Designing a minibinder against an Aspergillus cyanovirin-N domain protein

The target is a cyanovirin-N domain-containing protein from Aspergillus, and the sequence used may be just one domain of it. The site consists mostly of strands and their adjoining loops. Every structure and outcome here is predicted by computation; none is measured.

Target sequence: MYQRLLIFCFALATLVPANHFLDTCRKVGLTVNGRTLVADCRYKNQKDDEKAYKSALDLNRCLKLNDWGDITAEADGNFLPSVRECRLDKLATLTCVYFGEEGQKNCLFNLNNVVFNKDGILGCFNYTGVPIEDAQAWE

Starting binder, 79 residues: MIKKGYFVDSELEVKTVEAELVKETDEYETYRFELDGKTKYVRIYKDEDDDNYSSSLRQKFGNSEEDLDNDDSVIVLVD

At the outset, the binder's first two strands lie against the target's A56 to D58 and V130 to E133. Its fifth and sixth strands and nearby loops meet target residues including V28, T31, R35, V38 and K90. Each variant makes one or more swaps in the parent, the best binder so far, and replaces that parent only by outperforming it.

1. What does Y6V + V74F do to the starting binder? Prediction: a gain, making this the parent. On the binder's sixth strand, V74 touches only target T31, whereas phenylalanine also reaches the nonpolar V38 and I132. On the first strand, V6 keeps target I132 but gives up E133. Covering more hydrophobic surface may outweigh this and a few contacts lost elsewhere, though neither swap is tested alone.

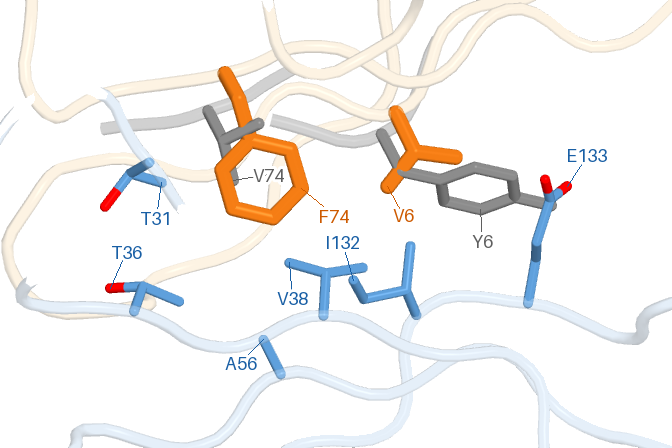
V74F and Y6V near target T31, V38, I132 and E133, with old side chains gray, new ones orange and target residues blue. Here and below, any dashes link polar atoms that lie close in one sampled model; the text follows the consensus of the predictions, so the two can differ.

2. How does F74H fare? Prediction: it underperforms by a wide margin. The binder's phenylalanine rests on target T31, V38 and I132, but with histidine no reliable binding pose emerges. A polar ring probably suits this largely nonpolar patch poorly.

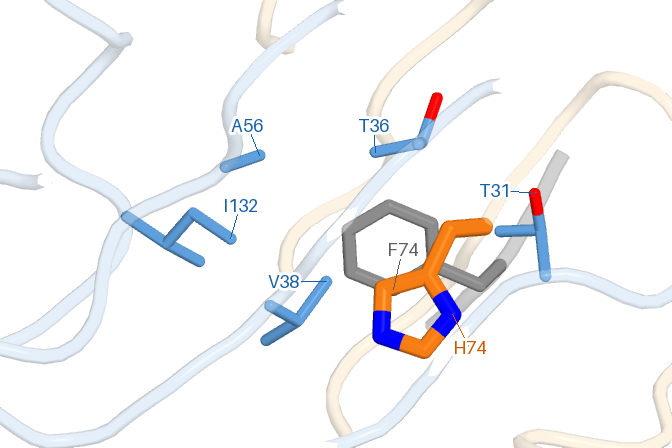
F74H beside target T31, V38 and I132.

3. What comes of N52V? Prediction: no real change, so the parent stays. This binder loop residue only grazes target R87 to K90 as asparagine, and D89 and K90 as valine. Neither side chain appears to contribute much.

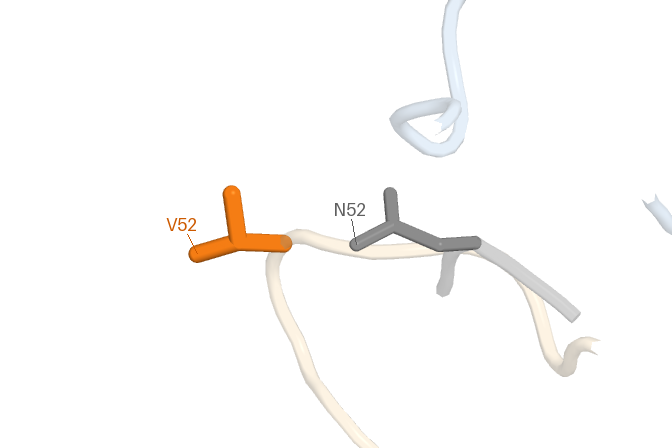
N52V with the parent overlaid on the new pose, and no target residue near enough to draw.

4. What about S10G + E11Q + N52F + S54N? Prediction: a large loss. The binder cannot be placed with confidence. In the parent's loops, the S10 backbone hydrogen-bonds to target R35 and E11 forms a salt bridge with it, while N52 and S54 hardly engage. Removing the charge and adding a flexible glycine could weaken the hold on R35, but any of the four swaps may be responsible.

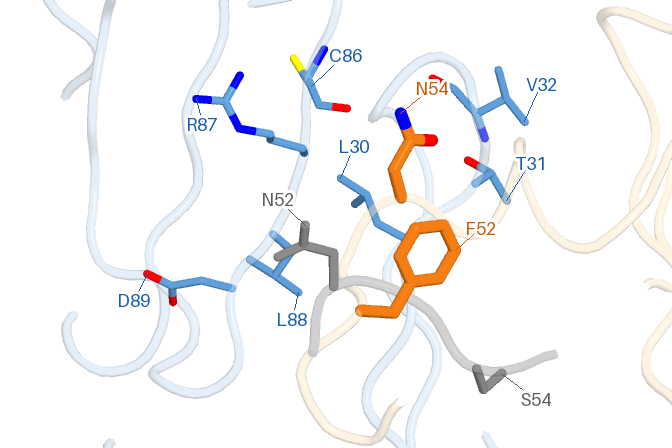
N52F and S54N, overlaid on the parent's pose, near target L30 to V32 and C86 to D89.

5. How does S54M compare with the parent? Prediction: it outperforms in silico and is carried forward. The binder's serine merely brushes target V28, while methionine lies against V28, L88, D89 and K90. Backbone hydrogen bonds also appear from binder residues 52, 54 and 55 to target K90, L88 and L30, respectively. The gain may owe as much to this seating of the loop as to the longer side chain.

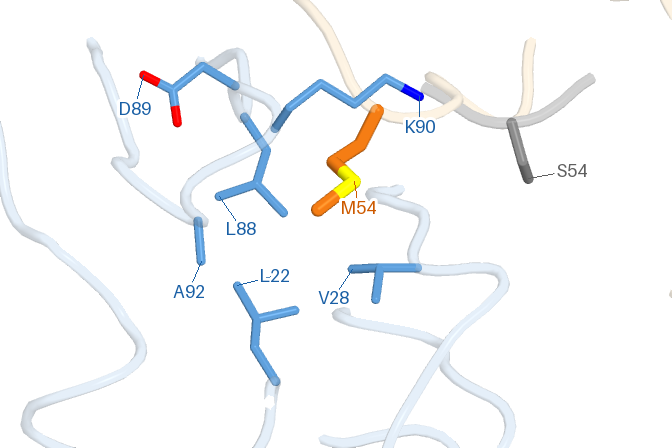
S54M among target V28, L88, D89 and K90, with the parent overlaid on the new pose.

6. What is the effect of L12M + L57Y? Prediction: a gain, and both swaps are kept. On the binder's second strand, M12 adds target A56 to leucine's contacts with D58 and V130. On the fifth, Y57 adds G29 to the contacts with target L30, T31 and V38, and forms backbone hydrogen bonds with L30 and V32. Closer pairing along the target's strand is a plausible cause, but the swaps cannot be separated.

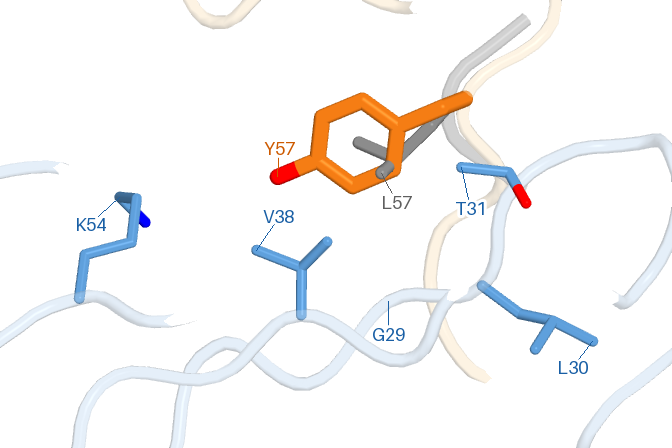
L57Y against target G29, L30, T31 and V38.

7. How does S10M + F74W turn out? Prediction: it falls far behind the parent. Binder residue 10 keeps its backbone bond to target R35. Tryptophan retains target T31, V38 and I132 but loses T36 and A56, and binder Y57 comes off T31. The larger ring may fit badly, though the methionine could also be at fault.

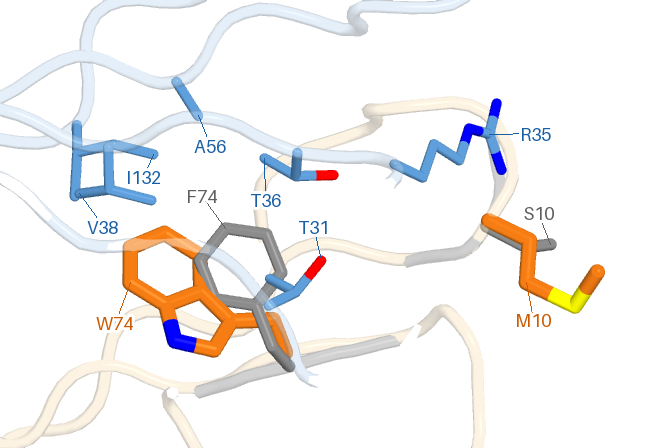
F74W and S10M near target T31, R35, V38 and I132.

8. What happens with M12H + D72H? Prediction: a large loss. Binder H12 gives up target A56, gains L57 and hydrogen-bonds to T36. In a binder loop, H72 preserves aspartate's hydrogen bond to target N33, while Y57 loses its backbone bond to V32. So much contact survives that these changes do not readily explain the drop.

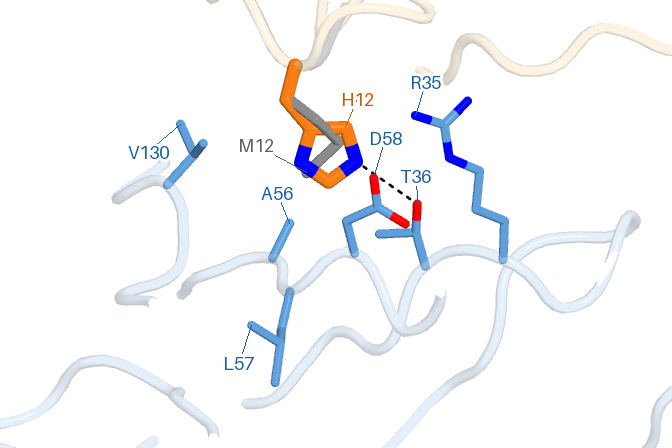
M12H beside target T36, A56, D58 and V130.

9. Where does S55L + Y57W land? Prediction: it underperforms heavily in silico. The pose shifts, and binder L55 touches target G29 and V38 in place of serine's backbone bond to L30. W57 holds no consistent contact, forfeiting tyrosine's packing and backbone bonds. Extra bulk on the binder's fifth strand may prevent it from pairing with the target.

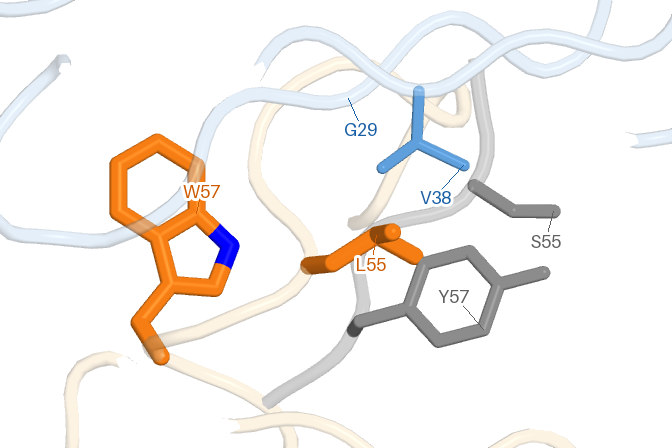
Y57W and S55L near target G29 and V38, with the parent overlaid on the new pose.

10. What does M54L do? Prediction: a loss. The binder's leucine keeps target V28, D89 and K90 and the backbone bond to L88, but no longer packs against L88. Backbone bonds from binder N52 to target K90 and from Y57 to V32 also disappear. A branched side chain may seat this loop less well.

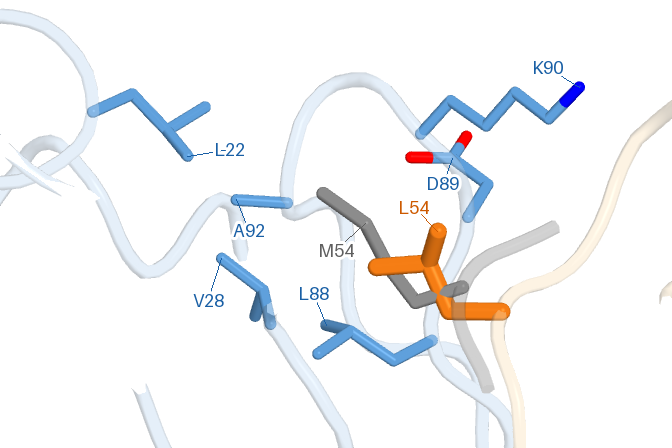
M54L among target V28, L88, D89 and K90.

11. How does V6M + D51W + M54H + Y57Q perform? Prediction: it underperforms the parent. The pose moves, with binder M6 still on target I132 and W51 now lying on V28 and K90. However, H54 leaves the target's L88 region for V38, and Q57 has no stable partner. Losing both sets of backbone bonds probably outweighs the new packing.

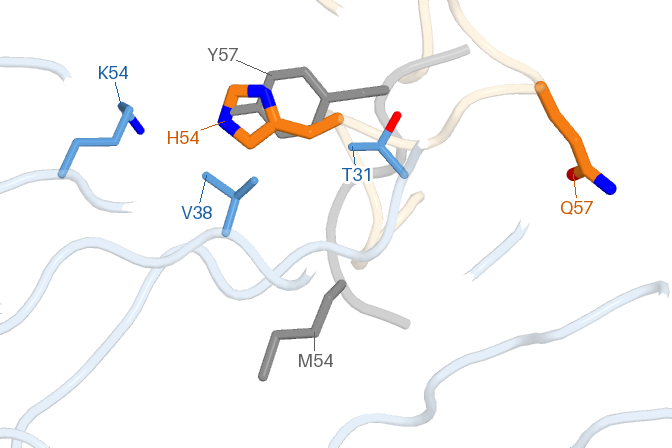
M54H and Y57Q near target T31, V38 and K54, with the parent overlaid on the new pose.

12. What follows from V14K + D51N? Prediction: about even, and neither swap is kept. On the binder's second strand, lysine exchanges valine's packing on target V130 for a hydrogen bond to the P131 backbone. Binder residue 51 only skims target K90 either way. Both positions seem to tolerate these polar residues.

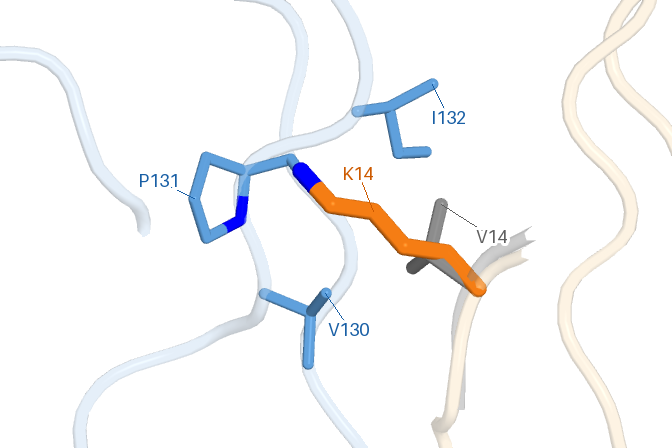
V14K beside target V130, P131 and I132.

13. What about M12Y + D72Y? Prediction: level with the parent, which stays. Binder Y12 keeps target D58 and V130, loses A56, and gains R35 and a hydrogen bond to T36. Y72 rests on target N33 and R35 instead of hydrogen-bonding to N33. There seems to be room for rings here, so size alone is unlikely to explain the histidine pair's result.

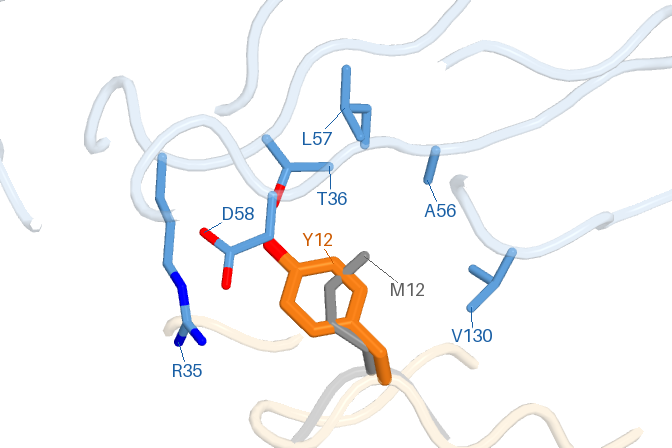
M12Y beside target R35, T36, D58 and V130.

14. How does M54S fare in this parent? Prediction: little difference, so methionine remains. The binder's serine loses packing on target V28 and K90, but keeps its contact and backbone bond with L88 and hydrogen-bonds to the D89 backbone. Methionine's earlier advantage thus seems to depend on context, perhaps because Y57 now helps seat the binder. The Y57 bond to target V32 vanishes here too, so its absence alone is unlikely to explain earlier losses.

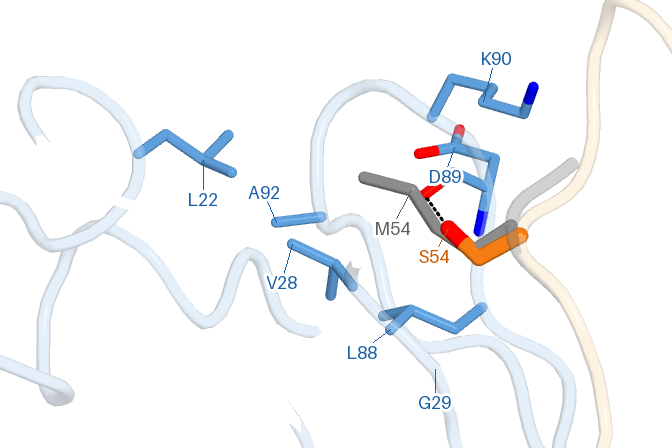
M54S among target V28, L88, D89 and K90.

15. What results from S10D + M12L + Y57L + R58Y? Prediction: a large loss. No dependable pose is found. The variant restores two earlier binder leucines, adds charge where S10 bonds to target R35, and replaces an arginine that grazes target V32. Undoing the earlier gain at 12 and 57 may contribute, but the other swaps cannot be excluded.

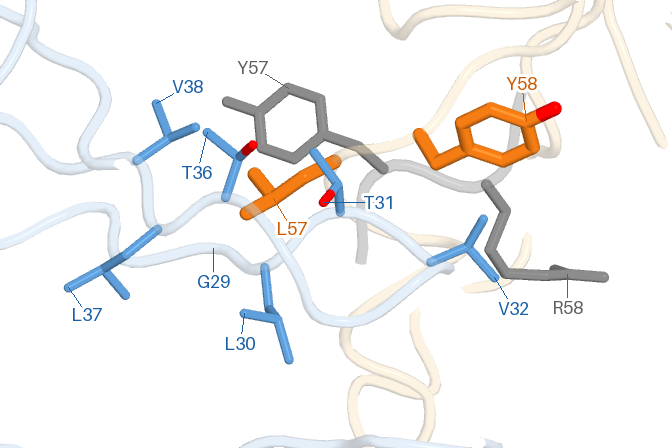
Y57L and R58Y, overlaid on the parent's pose, near target G29 to V32 and V38.

16. How does D51P + D71N + D72E + F74L compare? Prediction: it outperforms in silico and becomes the parent. Binder N71 goes from grazing target N33 to a backbone hydrogen bond with it, and E72 trades aspartate's N33 bond for a backbone bond to R35. P51 remains marginal to target K90. L74 keeps only target T31, so phenylalanine's broad packing appears dispensable here. Better loop geometry may compensate, though no swap is isolated.

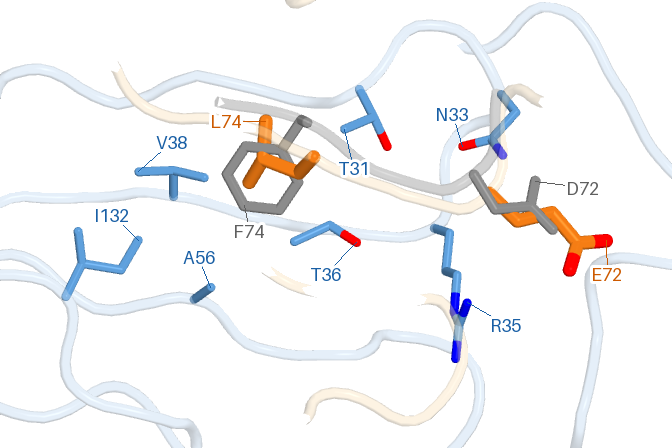
F74L and D72E near target T31, N33, R35 and V38.

17. What does M12D + L74I do? Prediction: a steep loss. The model cannot settle on a pose. Binder M12 lies on target A56, L57, D58 and V130, so aspartate would put a negative charge beside D58 and nonpolar surface. That is a likely cost, although isoleucine's different branching beside target T31 may also matter.

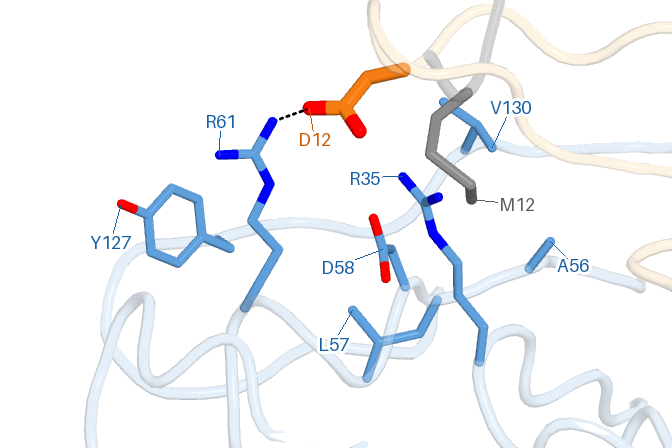
M12D beside target A56, L57, D58 and V130.

18. What comes of N52I + M54R + R58L + V76Q? Prediction: it underperforms severely. Its placement is uncertain. In the parent, binder N52 bonds to the target's K90 backbone, M54 packs on a patch including L22, V28 and L88, R58 touches V32, and V76 meets K54 and I132. Charged or polar groups at binder positions 54 and 76 may be costly against these nonpolar contacts, but the blame cannot be assigned.

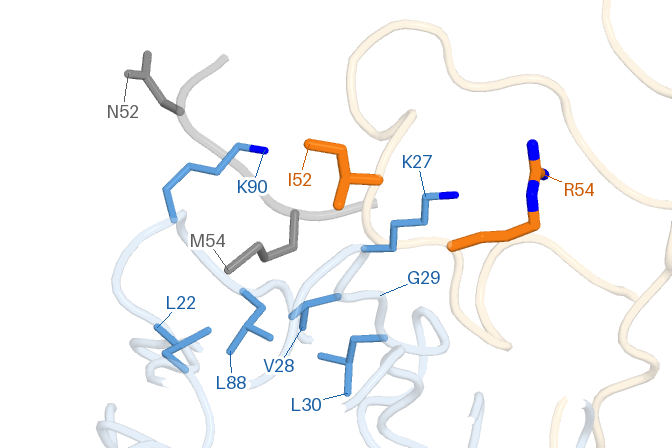
M54R and N52I, overlaid on the parent's pose, near target L22, V28, L88 and K90.

19. How does P51L turn out? Prediction: a large loss. No trustworthy pose remains, although the binder's proline scarcely meets target K90, so contacts do not explain it. Since aspartate and asparagine served here in earlier designs, the cause may be leucine's effect on the loop rather than a strict need for proline.

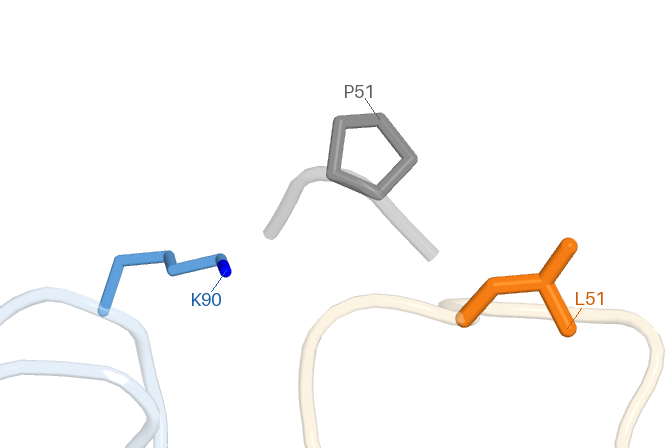
P51L, overlaid on the parent's pose, near target K90.

The best design overall is variant 16, which far outperforms the start in silico and has a confidently predicted interface. Relative to the start, it carries Y6V + L12M + D51P + S54M + L57Y + D71N + D72E + V74L.

Final binder: MIKKGVFVDSEMEVKTVEAELVKETDEYETYRFELDGKTKYVRIYKDEDDPNYMSSYRQKFGNSEEDLDNNESLIVLVD

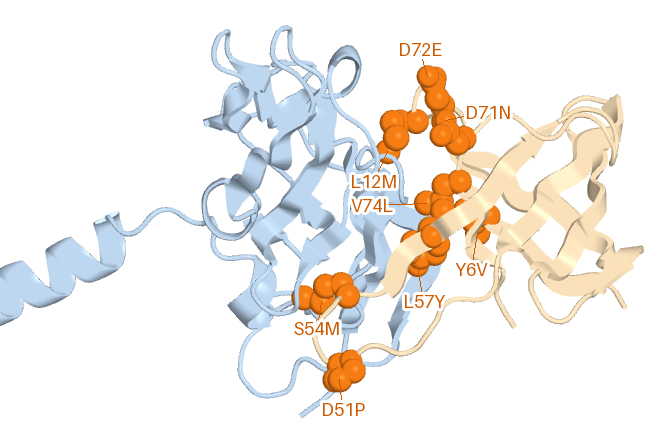
The final complex, with the target pale blue, the binder pale orange and side chains that differ from the start as orange spheres.

For this target, the predictions favor a binder that pairs its backbone with the site and packs nonpolar side chains alongside. Binder S55 and Y57 pair with the target's V28 to V32 stretch, and the favored tyrosine also covers V38. Binder N52 and M54 bond to the backbone of target K90 and L88; position 54 takes methionine or, alongside Y57, serine, but does worse with leucine. The backbones of binder S10, N71 and E72 hold target N33 and R35.

Around these bonds, the predictions favor methionine at binder position 12 against target A56 to D58 and V130, with tyrosine tolerated alongside Y72. They favor leucine or phenylalanine at 74 against target T31, and the best design keeps valines at 6 and 76 against target I132. The clearest swaps to avoid, each a predicted loss on its own, are F74H, M54L and P51L. Tryptophan at 57 or 74, histidine or aspartate at 12, and arginine or histidine at 54 are also suspect, though they appear only in combinations.